# Fitting a nanobody to an EthD domain-containing protein

A binder for this site on an EthD domain-containing protein from Sphingomonadaceae must satisfy two kinds of chemistry at once. Nonpolar side chains on a loop and nearby helices offer surface to bury, but acidic and basic groups lie among them, and these give up their water reluctantly unless they find polar partners. Nothing here is measured: every structure and outcome is computed.

Target sequence: MKLLCLLKRKAGMTAQEFRDYYEANHVPLVTRLLPFFTAYERNYRNPEHEFAPAHVGNQFTGPDFDVVTEISFASAEDYRRMLAALEDPAIGEPIRRDEENFLDRDSLALYMVDTISSPGAITPS

Starting nanobody sequence: DVQLQESGGGLVQAGGSLRLSCAASGSVFSDGAAGWWRQAPGKEREFVARIFRGKTKVLADSVKGRFTISIDSAENTLALQMNRLKPEDTAVYYCFAIDERVYWGQGTQVTVSS

Predicted complex (target, then binder):
């Protein structure tokens, strides 16, 4: 089970400052306080490789976000434990305060998704 | 509802050791997350250590190498072994467990004299 978080940087930050802060400060904080996930992945936009497929034209102008964070859980129970932890002010308030240092919290978007995968034509070695 | 009870606090000289224990009235340590926070006078609560599903451990940088967290499944207890204690470790230590909600103990005082 996977949660997608579409995040936008706080006004006045560069994309590099946002990434540096998130990786150095918020990621260790979240990992320390919320142990319930099997994966915690940040997917930053890579504008140097944003070449749209010819059949769709330029589609890299869509929703305004800086990173898609993916959080994976082994079960719905572990996700509920994370939610319960966040409701406790001792755990949730440090995380909320740190978000104010680098996120535009008004633009947060959360989606719970089902992940369905197909095997690739190329096997990495 | 689960109740948590800390024990093992007290007064110790700098460089000494203490072992804190946390007993639970229900089974919360083996499947969930459990650990310790502390609060020094005039400061906010600070994370000390946690263990997830009896195995995955994280300790705060300030205590890493000095403190050890463990679970005794047979006794249904969480332990914090505190070695090489410093005056800055003086605080009320709170046991916590996270399952369907966060459970907190009432705290045990640890005082480290110089």
């Amino acid at each position: 089970m996977k949660l997608l978080c579409l995040l936008k940087r706080k006004a006045g930050m560069t994309a590099q400052e946002f990434r540096d802060y998130y990786e150095a400060n918020h990621v260790p904080l979240v990992t320390r306080l919320l142990p319930f996930f099997t994966a915690y992945e940040r997917n930053y936009r890579n504008p140097e490789h944003e070449f749209a497929p010819a059949h769709v034209g330029n589609q890299f102008t869509g929703p305004d976000f800086d990173v898609v964070t993916e959080i994976s859980f082994a079960s719905a129970e572990d996700y509920r434990r994370m939610l319960a932890a966040l409701e406790d002010p001792a755990i949730g308030e440090p995380i909320r305060r740190d978000e104010e240092n680098f996120l535009d919290r008004d633009s947060l978007a959360l989606y719970m998704v089902d992940t369905i995968s197909s095997p690739g034509a190329i096997t990495p070695s | 509802d689960v109740q948590l009870q800390e024990s093992g606090g007290g007064l110790v000289q700098a460089g000494g050791s203490l072992r804190l224990s946390c007993a639970a009235s229900g089974s919360v340590f083996s499947d969930g997350a459990a650990g310790w926070w502390r609060q020094a006078p005039g400061k906010e609560r600070e994370f000390v250590a946690r263990i997830f599903r009896g195995k995955t451990k994280v300790l705060a940088d300030s205590v890493k190498g000095r403190f050890t967290i463990s679970i005794d499944s047979a006794e249904n207890t969480l332990a914090l072994q505190m070695n090489r204690l410093k005056p800055e470790d003086t605080a009320v230590y709170y046991c916590f467990a996270i399952d369907e909600r966060v459970y907190w103990g009432q705290g045990t005082q640890v005082t480290v004299s110089s």

Numbering is sequential along each chain, with no antibody scheme applied. In the starting model, the binder's CDR1 and CDR2 loops meet target Pro35 and Phe36, while CDR3 reaches from target Arg81 to Ile91. The framework also participates, through binder Trp37, Glu44, Phe47 and Trp104. Each candidate is made from, and compared with, the best design so far, called the baseline.

## Candidate 1: R101Y

R101Y yields a binder predicted to grip the target less firmly than the baseline. Binder Arg101, in CDR3, only grazes target Ala84, and the tyrosine variant cannot be placed reliably on the target. So faint a contact does not explain the loss.

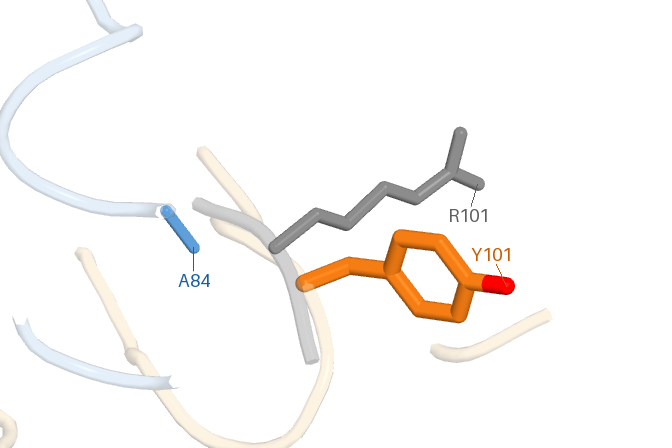
R101Y near target Ala84, with the old side chain in gray, the new one in orange and the target in blue. Here and below, any dashes link polar atoms that lie close in one sampled model; the text follows the consensus of the predictions, so the two can differ.

## Candidate 2: F52W

F52W hurts predicted binding. Binder Phe52, in CDR2, rests against target Pro35 and Phe36. Tryptophan keeps the aromatic character while adding size and a hydrogen-bond donor, but this candidate has no dependable bound model to show what goes amiss.

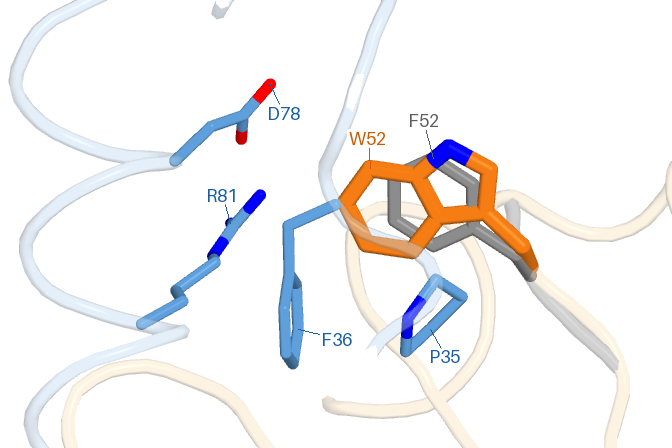
F52W beside target Pro35, Phe36, Asp78 and Arg81.

## Candidate 3: F52Y and D99R

With F52Y and D99R, computed affinity declines from the baseline. The first mutation adds a hydroxyl to the ring facing target Pro35 and Phe36. The second reverses a CDR3 charge that lies near target Glu77 and forms a salt bridge with target Arg81. Losing that bridge may be costly, but the new geometry is uncertain and neither mutation is isolated.

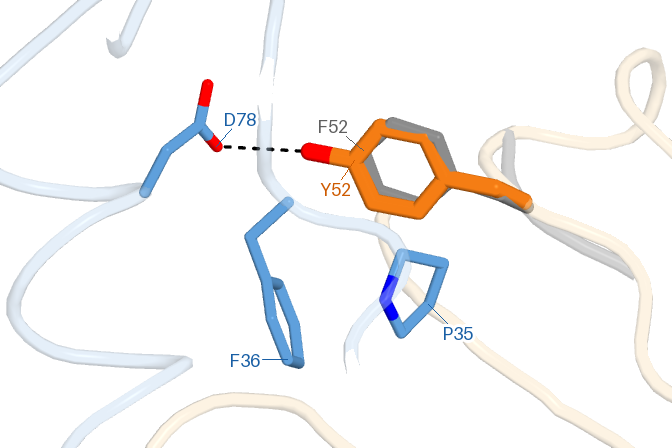
F52Y beside target Pro35, Phe36 and Asp78.

## Candidate 4: R50K and V58G

R50K with V58G gives a worse binder in the prediction. In CDR2, binder Arg50 hydrogen-bonds to the backbone of target Thr31 and Arg32 and lies against Pro35, while binder Val58 touches target Arg32. Lysine offers a smaller hydrogen-bonding group and glycine has no side chain. Either could matter, and the resulting pose is unresolved.

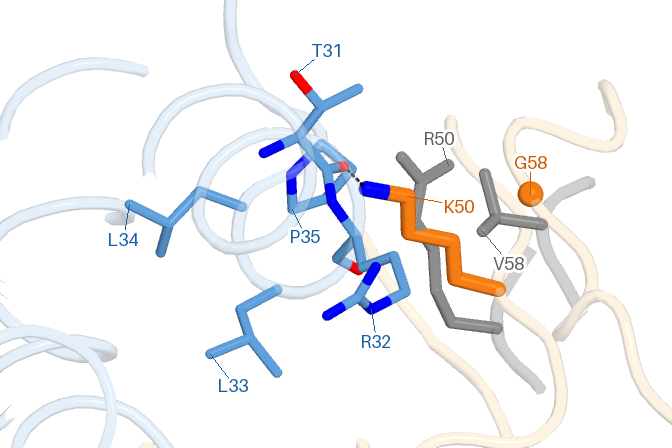
R50K and V58G along the target segment from Thr31 to Pro35.

## Candidate 5: G32F and R53E

In a word, the forecast for G32F with R53E is worse. Binder Gly32, in CDR1, just brushes target Arg81, and binder Arg53, in CDR2, forms a salt bridge with target Asp78. Phenylalanine might crowd the loop, or glutamate might repel Asp78, but no trustworthy complex emerges to support either inference.

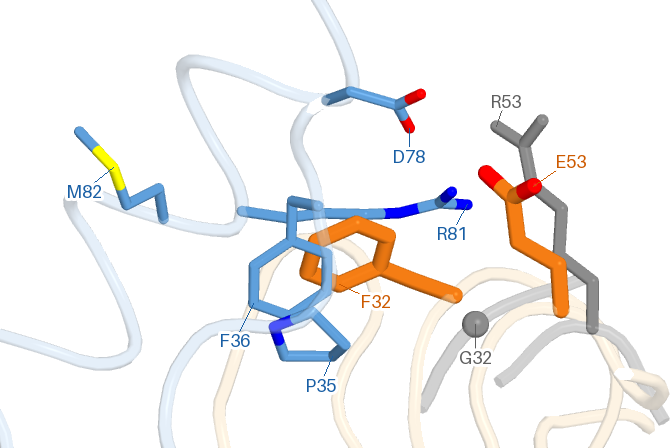
G32F and R53E laid onto the earlier design's pose, near target Pro35, Phe36, Asp78, Arg81 and Met82.

## Candidate 6: R50K

The predicted effect of R50K alone is unfavorable. Lysine keeps the positive charge, so charge is apparently not enough. Although the variant's placement is uncertain, a reasonable inference is that arginine's broad guanidinium group spans the backbone of target Thr31 and Arg32 better than a single amino group can.

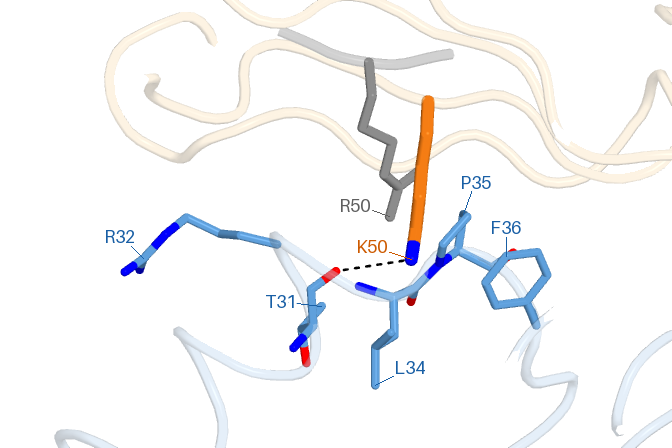
R50K beside target Thr31, Arg32, Leu34, Pro35 and Phe36.

## Candidate 7: V102E

V102E yields a nanobody expected to hold the target less firmly. Binder Val102, in CDR3, sits against target Asp88 and Ile91. Glutamate would bring negative charge to an acid and a hydrocarbon, a plausible mismatch, though the model settles on no clear arrangement.

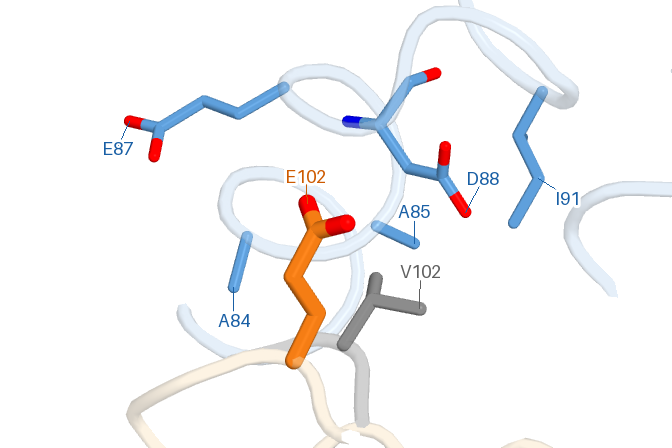
V102E among target Ala84, Ala85, Glu87, Asp88 and Ile91.

## Candidate 8: A33F

On evaluation, A33F hurts modelled binding. Binder Ala33, in CDR1, presents a methyl group to target Pro35 and Phe36. A rigid phenyl ring may fit poorly in that space, although its contacts cannot be assigned with confidence.

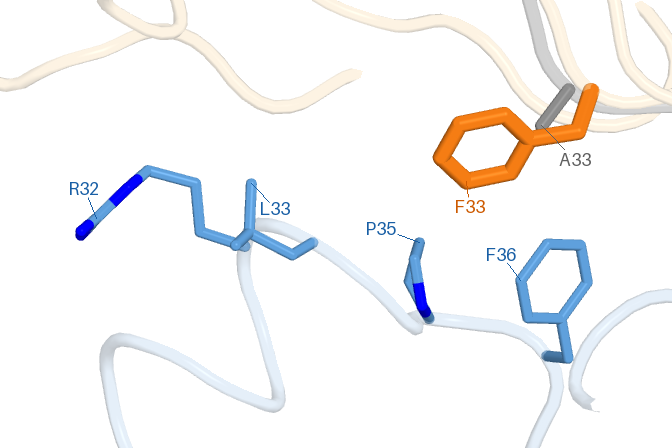
A33F beside target Arg32, Leu33, Pro35 and Phe36.

## Candidate 9: D31W

With D31W, predicted affinity falls below the baseline. Binder Asp31, in CDR1, makes a salt bridge and a backbone hydrogen bond with target Arg81, while lying near the like charge of target Glu77. The variant has no reliable pose, but losing the bridge or adding bulk may outweigh any relief from repulsion.

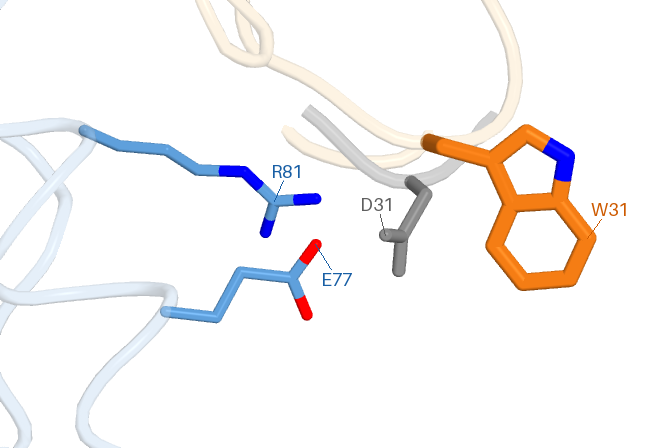
D31W near target Glu77 and Arg81.

## Candidate 10: A33E

A33E makes a poorer binder by computation. It puts a carboxylate where alanine meets target Pro35 and Phe36, whose nonpolar rings offer little compensation for removing a charge from water. That explanation is tentative, since the bound geometry is undetermined.

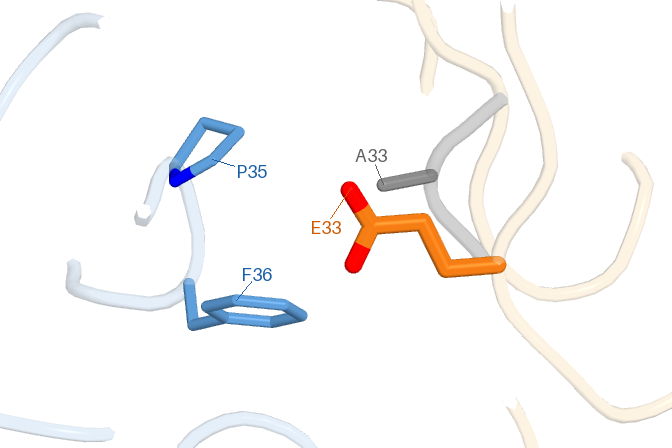
A33E beside target Pro35 and Phe36.

## Candidate 11: E100A

The prediction for E100A comes down to one word: worse. Binder Glu100, in CDR3, scarcely reaches target Ala84, and the alanine variant finds no convincing placement. The contacts leave this result unexplained, and the starting design remains the baseline.

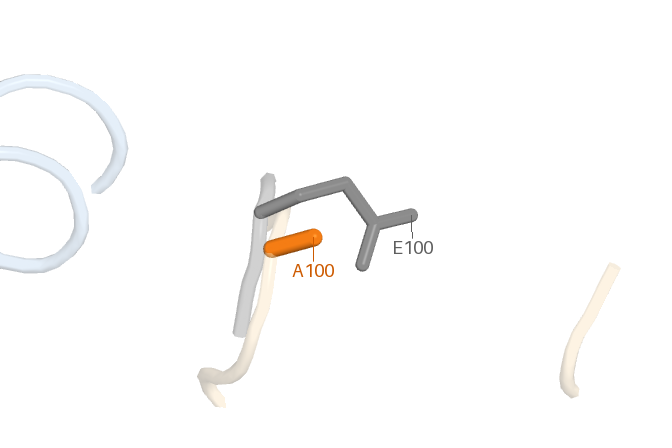
E100A, with no target residue close enough to be drawn.

## Candidate 12: T56D

The computed effect of T56D on binding is strongly favorable. Neither threonine nor aspartate at this CDR2 position keeps a steady contact with the target. Elsewhere, binder Ile98 gains packing against target Ile91, but that hardly explains so large a gain. An indirect effect on loop shape or charge balance is possible. T56D is carried forward into the new baseline.

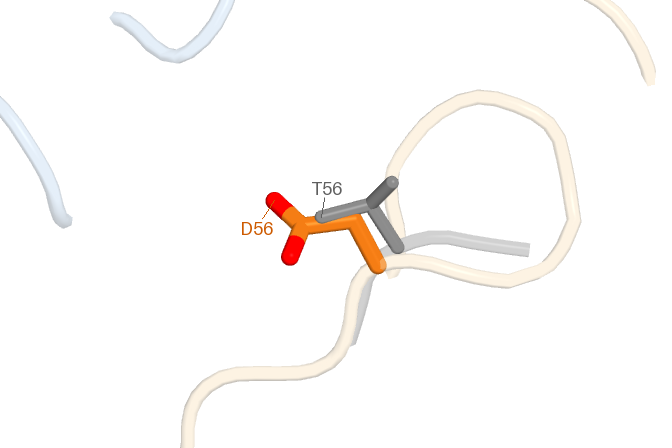
T56D, with no target residue within drawing range.

## Candidate 13: F52W and V58Y

F52W with V58Y yields a binder predicted to grip more firmly than the baseline. Binder Trp52 retains the packing on target Pro35 and Phe36, extends it to Asp78 and Arg81, and hydrogen-bonds to the Pro35 backbone, which a phenyl ring cannot do. Binder Tyr58 keeps valine's contact with target Arg32 and adds Thr31.

Both mutations are carried forward, though this comparison cannot divide the credit. Because F52W alone is unfavorable in the starting design, its effect seems to depend on the surrounding sequence.

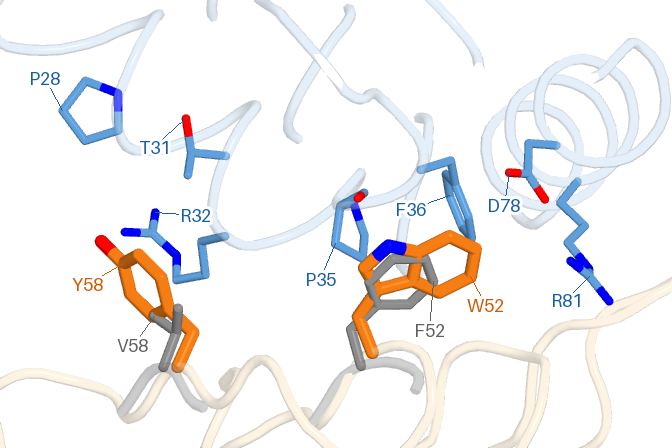
F52W and V58Y with target Pro28, Thr31, Arg32, Pro35, Phe36, Asp78 and Arg81.

## Candidate 14: W52M

W52M weakens predicted binding. Methionine still touches target Pro35 and Phe36, but gives up the hydrogen bond and the reach to Asp78 and Arg81. Elsewhere, binder Ala33 gains contact with target Pro35, and binder Trp104 loses its packing on target Asp88. A flexible nonpolar chain appears unable to replace the broad indole ring, and Trp52 stays.

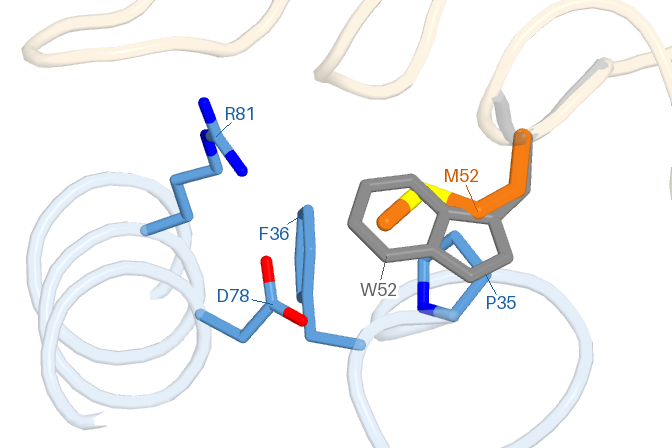
W52M beside target Pro35, Phe36, Asp78 and Arg81.

## Candidate 15: A33L

With A33L, computed affinity improves on the baseline. Binder Ala33 at this stage touches only target Phe36, whereas leucine covers Pro35 as well. Packing on target Ile91 also passes from binder Val102 to Trp104. Leucine plausibly fills the space without phenylalanine's rigid bulk or glutamate's charge, although those comparisons come from the starting sequence. A33L joins the baseline.

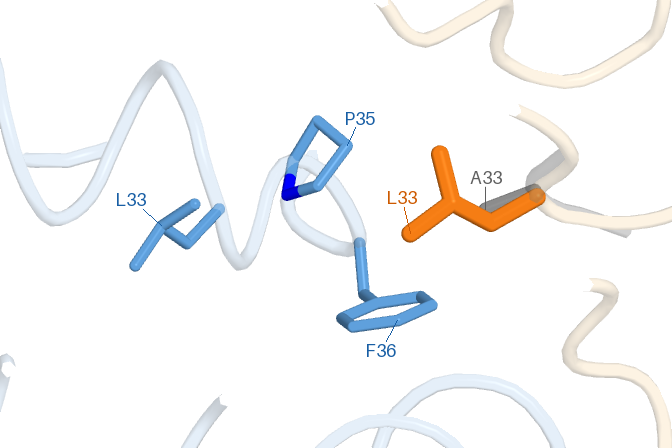
The binder's A33L beside the target's Leu33, Pro35 and Phe36.

## Candidate 16: Y58V

Y58V brings no appreciable change in predicted binding. In the current baseline, binder Tyr58 rests only on target Arg32, and valine does the same. The ring therefore seems dispensable, which points to Trp52 as the more useful half of the earlier pair. The baseline keeps Tyr58.

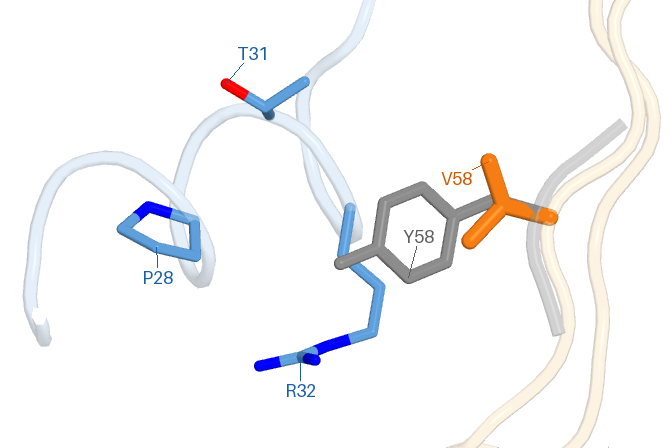
Y58V near target Pro28, Thr31 and Arg32.

## Candidate 17: W52F and K55E

Summed up in a word, expected binding for W52F with K55E is worse. Binder Phe52 preserves contact with target Pro35 and Phe36 but loses the backbone hydrogen bond and the packing on Asp78 and Arg81. Binder position 55, in CDR2, has no lasting target contact with either side chain. The contacts implicate position 52, although the pair alone cannot establish this.

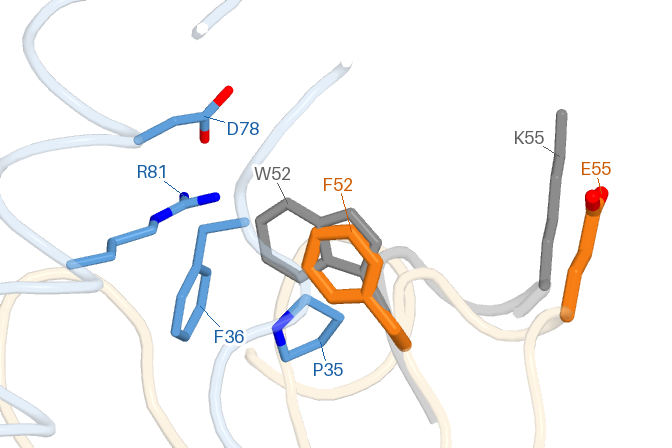
W52F and K55E, with target Pro35, Phe36, Asp78 and Arg81.

## Candidate 18: K55E

The predicted effect of K55E alone is essentially null. Neither lysine nor glutamate engages the target consistently, which fits a position that tolerates charge reversal. The preceding loss can now reasonably be assigned to W52F. The baseline retains Lys55.

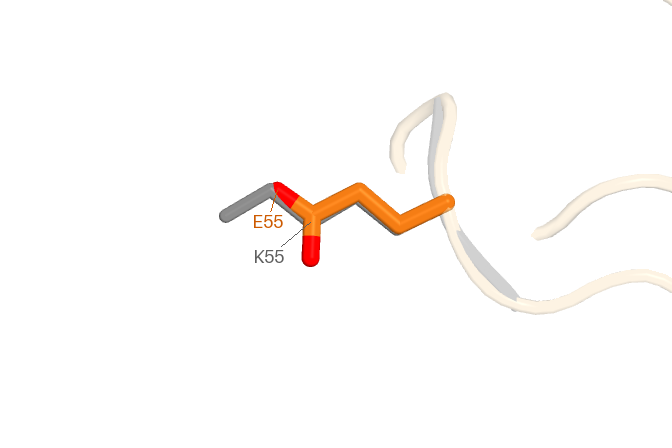
K55E, with no target residue near enough to appear.

## Candidate 19: R53G

R53G yields a binder predicted to grip the target far less firmly. Binder Arg53 forms a salt bridge with target Asp78 despite the nearby positive charge of target Arg81, while glycine makes no persistent contact. Binder Asp99 also loses its salt bridge with target Arg81 and its proximity to Glu77. Arginine may thus anchor this side of the interface, or glycine may loosen CDR2. The mutation is not kept.

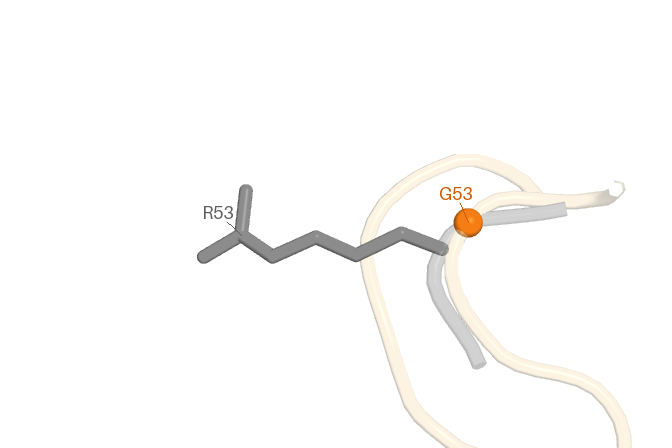
R53G, with the old binder laid onto the new pose and no target residue close enough to be drawn.

## The final design and what the target wants

The best design is candidate 15, which carries A33L, F52W, T56D and V58Y. It is predicted to bind far better than the starting nanobody, and its interface is modelled with confidence.

Final sequence: DVQLQESGGGLVQAGGSLRLSCAASGSVFSDGLAGWWRQAPGKEREFVARIWRGKDKYLADSVKGRFTISIDSAENTLALQMNRLKPEDTAVYYCFAIDERVYWGQGTQVTVSS

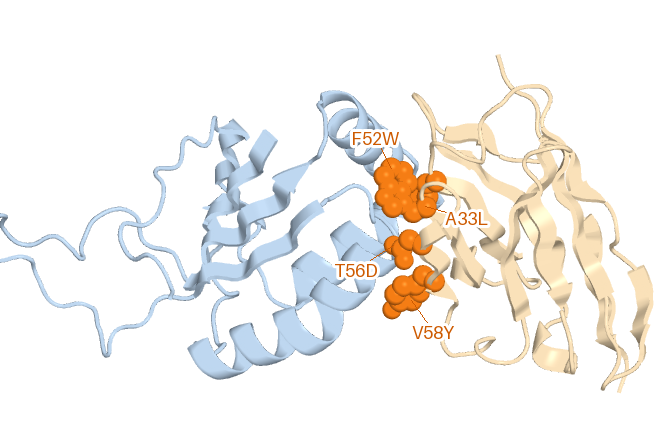
The final complex, with the target in pale blue, the binder in pale orange and the side chains that differ from the start as orange spheres.

The predictions favor a binder that covers target Pro35 and Phe36 while donating hydrogen bonds to the backbone in that stretch. Leucine at binder position 33 supplies nonpolar cover, and Arg50 and Trp52 each combine packing with hydrogen bonding. Aspartate is strongly favored at binder position 56, for reasons the contacts do not reveal, and tryptophan's advantage is seen only in designs that contain it.

Around this center, the models favor paired charges: binder Arg53 with target Asp78, and binder Asp99 with target Arg81. Binder Asp31 keeps a backbone hydrogen bond with target Arg81, and uncharged Val102 suits the surface at target Ala84 and Asp88. Binder Glu44 pairs with target Arg97, while binder Trp37, Phe47, Ile98 and Trp104 provide further nonpolar packing, although no candidate tests these positions.

Binder position 55 accepts lysine or glutamate, and position 58 accepts valine or tyrosine. The predictions discourage phenylalanine or glutamate at 33, lysine at 50, tryptophan at 31, glutamate at 102, exchanging an established Trp52 for methionine or phenylalanine, and especially glycine at 53. They also favor keeping binder Glu100 and Arg101, since a residue with little target contact is not necessarily free to change.